Client: The target is the DNA-directed RNA polymerase sigma-70 factor from Bacillales: MVLKRKLVARAKKGNKQAFETLIHEEKEKLYKMSFIYMKNENDALEVFQETVLKAYTSMSLLKDDRYFSTWITRILINTALQMLKNKKNIVPIHQEMIEVDRQDGHVGVEVQIDLMQALEEMEEKYKTVLLLRYYDDFTVKQIAAFLECPEGTVKTNIRRGLEQLKSKLKGVYVDERQNFII

The starting minibinder is: QSQKEFKIELIIFLFSRLPPSDMSPESRKEFDEMFAEVENNENMTNEELIKAALKMIEMLIDAQ

Structure prediction before any mutation:
Amino acid sequence: MVLKRKLVARAKKGNKQAFETLIHEEKEKLYKMSFIYMKNENDALEVFQETVLKAYTSMSLLKDDRYFSTWITRILINTALQMLKNKKNIVPIHQEMIEVDRQDGHVGVEVQIDLMQALEEMEEKYKTVLLLRYYDDFTVKQIAAFLECPEGTVKTNIRRGLEQLKSKLKGVYVDERQNFII
Amino acid sequence: QSQKEFKIELIIFLFSRLPPSDMSPESRKEFDEMFAEVENNENMTNEELIKAALKMIEMLIDAQ
């Protein structure tokens, strides 16, 4: 804690090595969050790289050095949501082909059971509160401040997100007697 | 093979992040015991992994 705050203070004064050390400590988390939003390596890397650039050029805007991880997480989420918004204007034709090419008689094909896939398919508002709450260990109060919404809304969205995760896994599990989904 | 190993690794990654630090000590102990079984039992079937994940999610919902 104290050492990290010293690194933040030096990075704010332009010390590149201090900034690189801070990013090195955050990079695994930031990249995995980027992937949860973007669902492919190229876009996840772009979000991660854009986040690092924005953080570097705006370090002086961090008002309280204690909140570096929270602050850079905000940059990442906003960057990812902006990129997703831009991509919504391009509806891929092969999306319809993917719907037709679901499992249709592949014998021996193992269905991947993936909580990460469930998070990726979740609505953005539920995905975001789950990532902040459980991946970044934000309190409900911190999430509410971050999202500029009431704490009650945060609590409801967390519960709804968890229920969606549960429902997704139950859908795969309940058909045990057929065992072909797993 | 590698696909089963990937599923286990991903579940471990997600559940290593799911228990909040403010969970009650009793609930946290139960969660940690289930997580340790998932992490350390290389012979868990996909069915057993799903059951563990469902139960851990239910604990998070109840703990709110």
């Amino acid at each position: 804690m104290v050492l990290k705050r010293k690194l933040v203070a030096r990075a704010k004064k332009g010390n590149k090595q201090a900034f690189e050390t801070l990013i090195h400590e955050e990079k695994e988390k930031l990249y995995k969050m980027s992937f949860i939003y973007m669902k492919n390596e190229n876009d996840a890397l772009e979000v991660f790289q854009e986040t690092v650039l924005k953080a570097y050029t705006s370090m002086s805007l961090l008002k309280d050095d204690r909140y570096f991880s929270t602050w850079i997480t905000r940059i990442l989420i906003n960057t990812a949501l902006q990129m997703l918004k831009n991509k919504k204007n391009i509806v891929p034709i092969h999306q319809e082909m993917i719907e037709v090419d679901r499992q249709d008689g592949h014998v021996g094909v193992e269905v991947q059971i993936d909580l990460m896939q469930a998070l990726e398919e979740m609505e953005e508002k539920y995905k975001t509160v789950l990532l902040l709450r459980y991946y970044d260990d934000f309190t409900v109060k911190q999430i509410a401040a971050f999202l500029e919404c009431p704490e009650g809304t945060v609590k409801t969205n967390i519960r709804r997100g968890l229920e969606q995760l549960k429902s997704k896994l139950k859908g795969v599990y309940v058909d045990e007697r057929q065992n072909f989904i797993i | 093979q590698s696909q089963k190993e990937f599923k286990i690794e991903l579940i471990i990654f997600l559940f290593s992040r799911l228990p909040p630090s403010d969970m009650s000590p009793e609930s946290r102990k139960e969660f940690d015991e289930m997580f340790a079984e998932v992490e350390n039992n290389e012979n868990m079937t996909n069915e057993e992994l799903i059951k563990a994940a469902l139960k851990m999610i239910e604990m998070l919902i109840d703990a709110q």

Consultant: Every structure and every effect on binding here is computed, not measured.

Client: The first round makes binder substitutions Gln3Glu/Phe13Ala. In helix 1, Gln3 grazes target Gln112, and Phe13 rests against target Lys32 and Tyr135. What happens?

Consultant: Predicted binding is about unchanged, so the starting design remains the reference, our best so far. Glu3 has no lasting contact and Ala13 only brushes the ring's former partners, suggesting that the ring is dispensable.

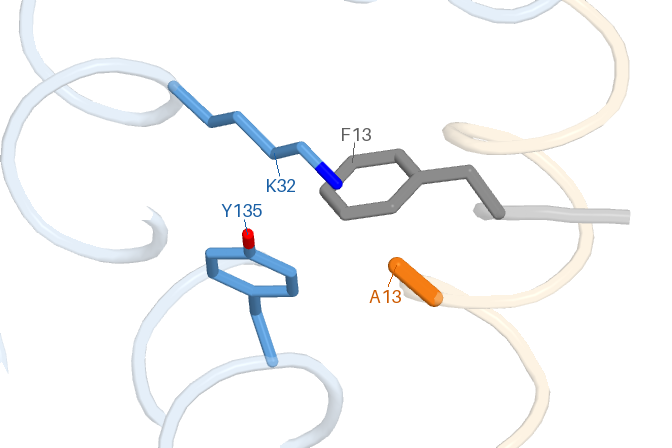
Phe13Ala beside target Lys32 and Tyr135, with the old side chain gray, the new one orange and target residues blue. Dashes in these pictures mark polar contacts in a single prediction; the discussion ignores those that don't recur across predictions.

Client: What about Ile57Val/Leu60Tyr in helix 3? Ile57 contacts target Leu162, Leu165 and Lys166, while Leu60 meets target Tyr134 and Leu162.

Consultant: The calculation strongly disfavors it. The binder cannot be placed reliably, so there are no new contacts to interpret. This largely nonpolar patch may need a close fit.

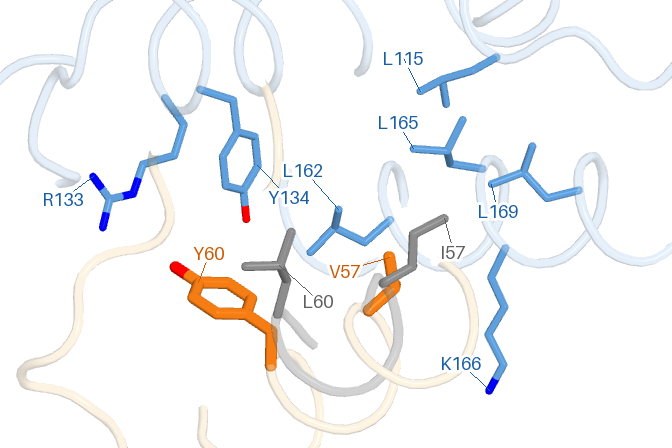
Ile57Val/Leu60Tyr near target Tyr134, Leu162, Leu165 and Lys166.

Client: And Leu10Trp/Lys51Arg/Leu54Pro? Leu10 touches target Met116, Lys51 target Tyr173, and Leu54 target Lys166, Leu169, Lys170 and Tyr173.

Consultant: This is a poorer predicted binder, with an uncertain placement. Proline lacks the backbone hydrogen bond donor a helix uses and may disrupt helix 3, though its effect is not isolated.

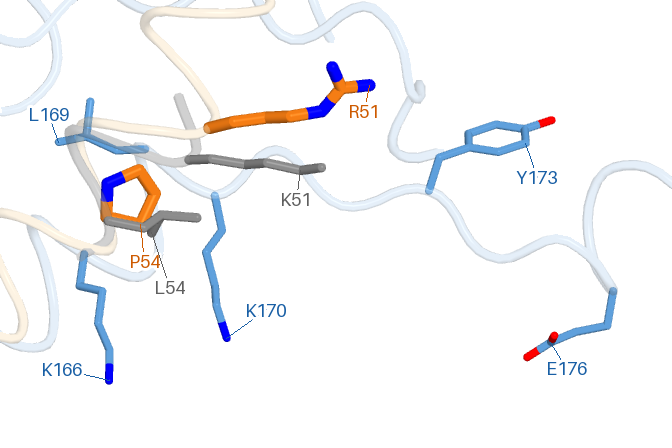
Leu54Pro/Lys51Arg near target Lys166, Leu169, Lys170 and Tyr173.

Client: Next is Leu10Phe/Arg17Lys. Leu10 lies against target Met116, and loop residue Arg17 against target Tyr135.

Consultant: It scores about level with the reference, which stays. Phe10 finds no stable partner and Lys17 just grazes target Tyr134, so the original contacts seem to contribute little here.

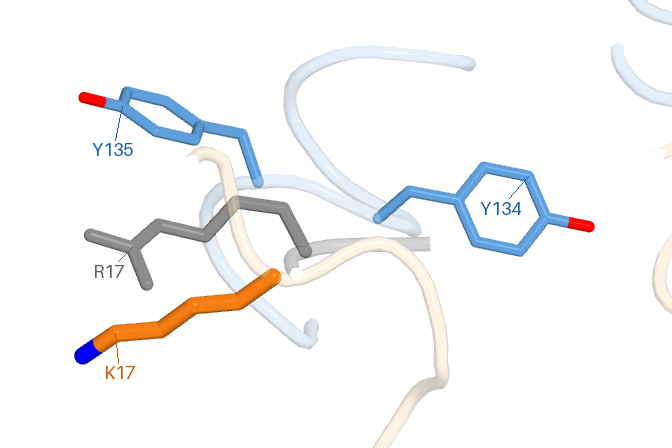
Arg17Lys beside target Tyr134 and Tyr135.

Client: How does Phe13Ser/Ile50Asn fare? Phe13 contacts target Lys32 and Tyr135, and Ile50, in helix 3, target Val172 and Tyr173.

Consultant: It outperforms in silico and becomes the reference. Ser13 keeps target Tyr135, while Asn50 meets target Asp114 and hydrogen bonds to the backbone of target Leu115. Binder Phe6 gains target Met116, binder Gln64 gains target Leu162, and binder Lys7 forms a salt bridge with Asp114. The binder may settle differently around a polar anchor, but neither substitution can take sole credit.

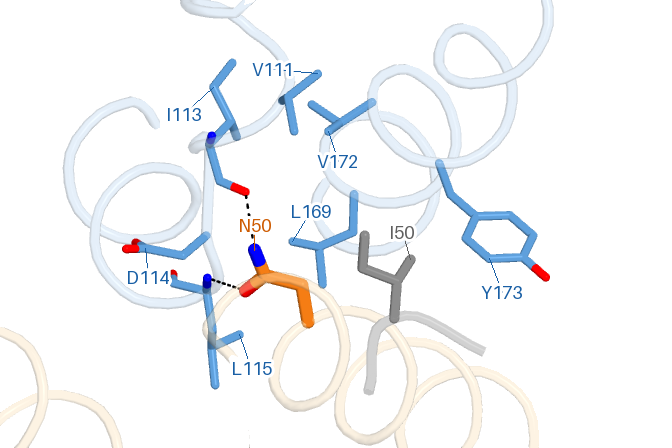
Ile50Asn with target Asp114, Leu115, Val172 and Tyr173.

Client: Then Phe6Glu/Leu54Ala? Phe6, in helix 1, touches target Lys32, Phe35 and Met116. Leu54 still meets target Lys166, Leu169, Lys170 and Tyr173.

Consultant: That scores below the reference. No dependable arrangement emerges, but removing two large hydrophobic side chains plausibly costs buried surface.

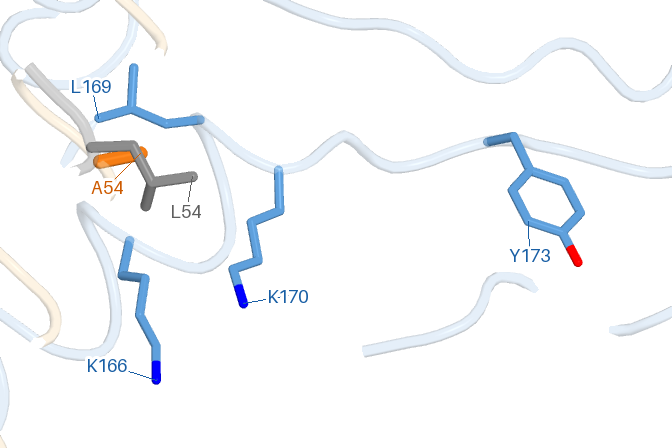
Leu54Ala facing target Lys166, Leu169, Lys170 and Tyr173.

Client: What of Leu10Phe/Leu14Phe/Gln64Leu? In helix 1, Leu10 touches target Met116 and Leu14 target Leu115. Terminal Gln64 hydrogen bonds to target Tyr134 and contacts target Leu162.

Consultant: The calculation favors it, and all three carry forward. Phe10 reaches target Ile36, Leu115, Met116, Leu119 and Tyr135; Phe14 meets target Leu115, Leu119 and Tyr134; Leu64 lies against target Arg159 and Leu162. The rings probably fill a hydrophobic surface more fully. Phe10 found no partner earlier, so its fit appears to depend on its surroundings.

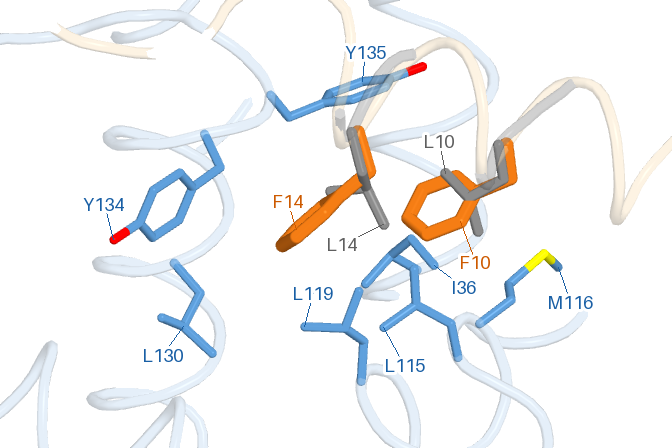
Leu10Phe/Leu14Phe among target Ile36, Leu115, Met116, Leu119, Tyr134 and Tyr135.

Client: And Leu60Val/Ile61Phe? Leu60 contacts target Tyr134 and Leu162, and its neighbor Ile61 target Leu162, Glu163 and Lys166.

Consultant: It underperforms badly in silico. Val60 loses steady contact, Phe61 meets target Arg159 and Glu163, and binder Ile57 also loses target Leu162. Uncovering that leucine may explain the drop.

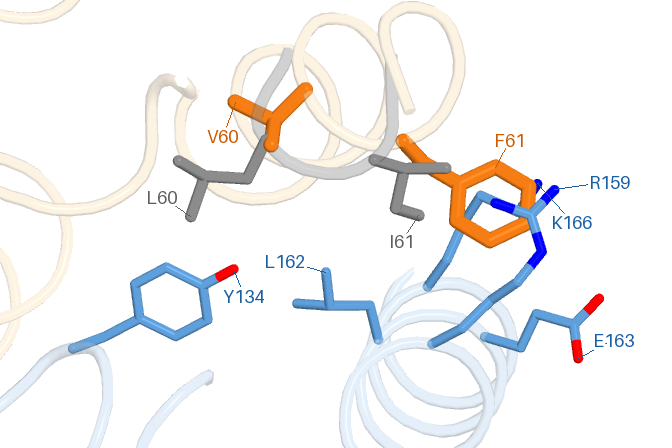
Leu60Val/Ile61Phe near target Tyr134, Arg159, Leu162 and Glu163.

Client: Next comes Phe6Ser/Leu18Ala. Phe6 rests on target Lys32 and Met116, while loop residue Leu18 skims target Asp137.

Consultant: This is a better predicted binder and the new reference. Ser6 has no lasting contact, Ala18 brushes target Tyr134, and binder Leu64 loses target Leu162. The contacts do not explain the gain.

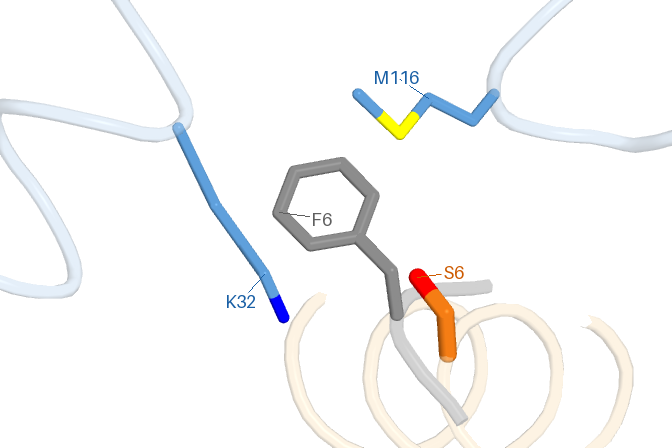
Phe6Ser beside target Lys32 and Met116.

Client: How about Glu9Ala/Ile57Leu? Glu9, in helix 1, forms a salt bridge with target Lys32, and Ile57 touches target Leu162, Leu165 and Lys166.

Consultant: It scores far below the reference. The bridge disappears, Leu57 loses target Leu162, and binder Phe14 loses target Leu119, although binder Glu58 gains a salt bridge with target Lys166. Either the missing charge or the altered branching could be responsible.

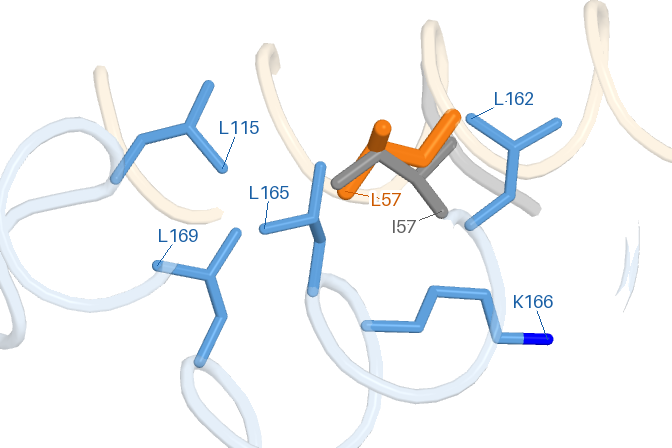
Ile57Leu against target Leu162, Leu165 and Lys166.

Client: And Leu60Trp/Leu64Tyr? Leu60 now contacts target Tyr134, and Leu64 target Ile158 and Arg159.

Consultant: The pair is heavily disfavored by the calculation. Yet Trp60 touches target Tyr134 and Leu162, while Tyr64 hydrogen bonds to Tyr134 and meets target Ile158 and Leu162. These contacts leave the loss unexplained, though crowding by bulky rings is possible.

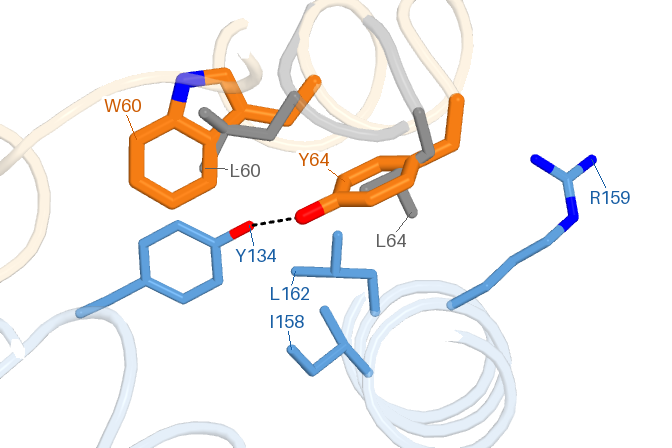
Leu60Trp/Leu64Tyr with target Tyr134, Ile158, Arg159 and Leu162.

Client: What does Glu9Ala/Glu48Met do? Glu9 pairs with target Lys32, while Glu48, in helix 3, has no regular target partner.

Consultant: It gives a much poorer predicted binder. Ala9 only grazes Lys32, Met48 stays off the target, and binder Phe10 loses target Tyr135. Both rounds containing Glu9Ala fall sharply, which implicates the salt bridge without isolating it.

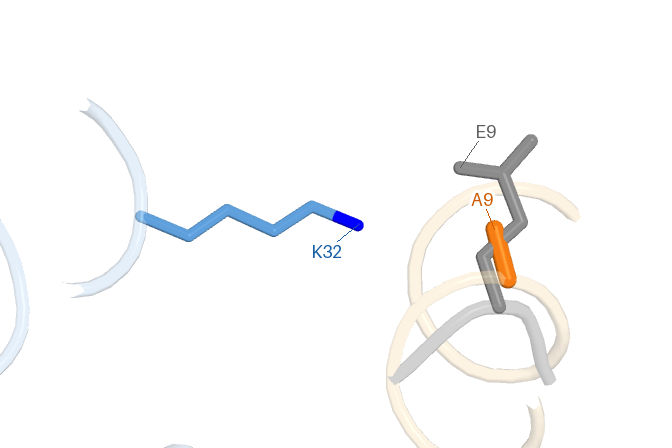
Glu9Ala opposite target Lys32.

Client: Then Lys7Arg/Phe14Ile? Lys7, in helix 1, touches target Asp114, and Phe14 target Leu115, Leu119, Leu130 and Tyr134.

Consultant: It underperforms the reference in silico. Arg7 contacts target Gln112 instead, and Ile14 trades the ring's partners for target Tyr135. The smaller, branched side chain probably cannot span that hydrophobic patch.

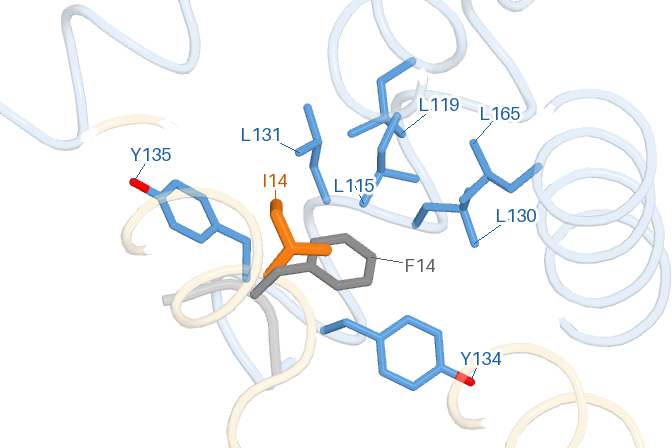
Phe14Ile among target Leu115, Leu119, Leu130, Tyr134 and Tyr135.

Client: And Lys7Arg/Leu64Gln? Lys7 meets target Asp114, and Leu64 target Ile158 and Arg159.

Consultant: This scores above the reference and replaces it. Arg7 forms a salt bridge with Asp114, Gln64 contacts target Arg159 and Leu162, and binder Arg17 gains a salt bridge with target Asp137. Charge pairing plausibly helps, and Phe14Ile now looks the likelier cause of the previous loss.

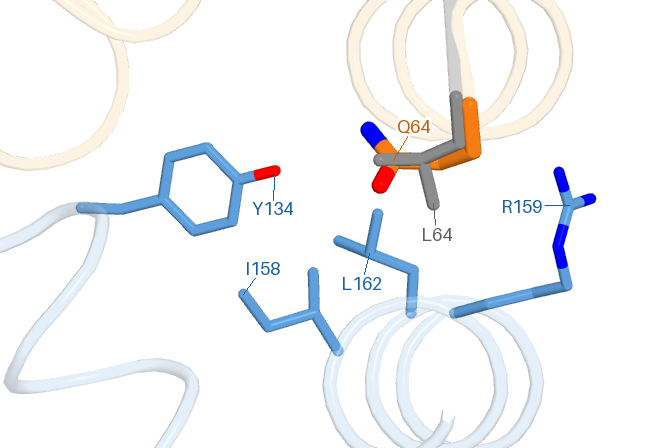
Leu64Gln near target Tyr134, Ile158, Arg159 and Leu162.

Client: What about Arg17Lys/Gln64Leu? Arg17 pairs with target Asp137, and Gln64 lies against target Arg159 and Leu162.

Consultant: The calculation disfavors it. Lys17 touches Asp137 without the salt bridge. Leu64 exchanges Leu162 for target Ile158, and its backbone hydrogen bonds to Arg159. Arginine's longer reach may matter now that it has an acidic partner, unlike in the earlier Arg17Lys round, but position 64 could also contribute.

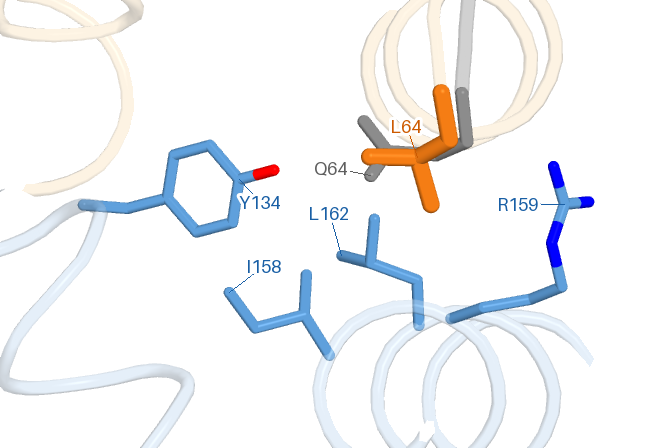
Gln64Leu near target Tyr134, Ile158, Arg159 and Leu162.

Client: Which design is best overall?

Consultant: The one carrying Phe6Ser/Lys7Arg/Leu10Phe/Phe13Ser/Leu14Phe/Leu18Ala/Ile50Asn, a far better predicted binder than the start, with a confidently modelled interface: QSQKESRIEFIISFFSRAPPSDMSPESRKEFDEMFAEVENNENMTNEELNKAALKMIEMLIDAQ

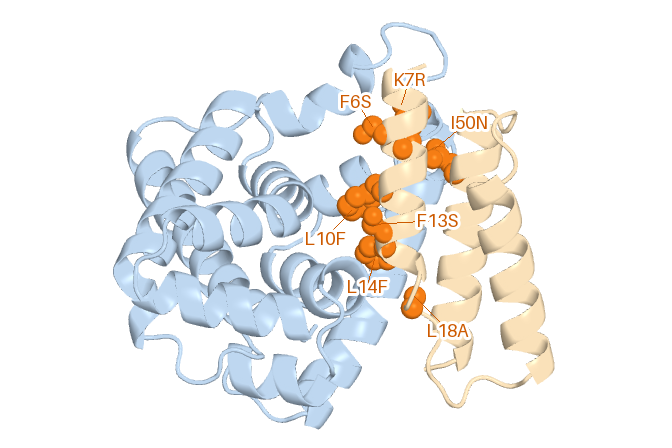
The final complex, with the target pale blue, the binder pale orange and side chains differing from the start as orange spheres.

Client: So what does this target want from a binder?

Consultant: The predictions favor a hydrophobic center with polar edges, although substitutions always came in groups, so individual roles are inferred. On helix 1, they favor aromatic Phe10 and Phe14 over target Leu115, Leu119, Tyr134 and Tyr135. On helix 3, they favor keeping aliphatic Leu54, Ile57 and Ile61 along the target helix bearing Leu162 and Lys166, with Leu60 against target Tyr134.

Around that center, they favor binder Arg7 and Arg17 opposite target Asp114 and Asp137, and binder Asn50, which in the final model hydrogen bonds to target Gln112 and the Ile113 backbone. Binder Gln64 and Glu9 seem worth keeping, though the latter's bridge to target Lys32 is not among the final contacts. Small side chains suffice at binder positions 6, 13 and 18.

The calculation disfavors designs that put proline or alanine at binder position 54, reshape positions 57, 60 or 61, shrink Phe14 or remove Glu9's charge. Added bulk and extra contacts do not by themselves make a better predicted binder.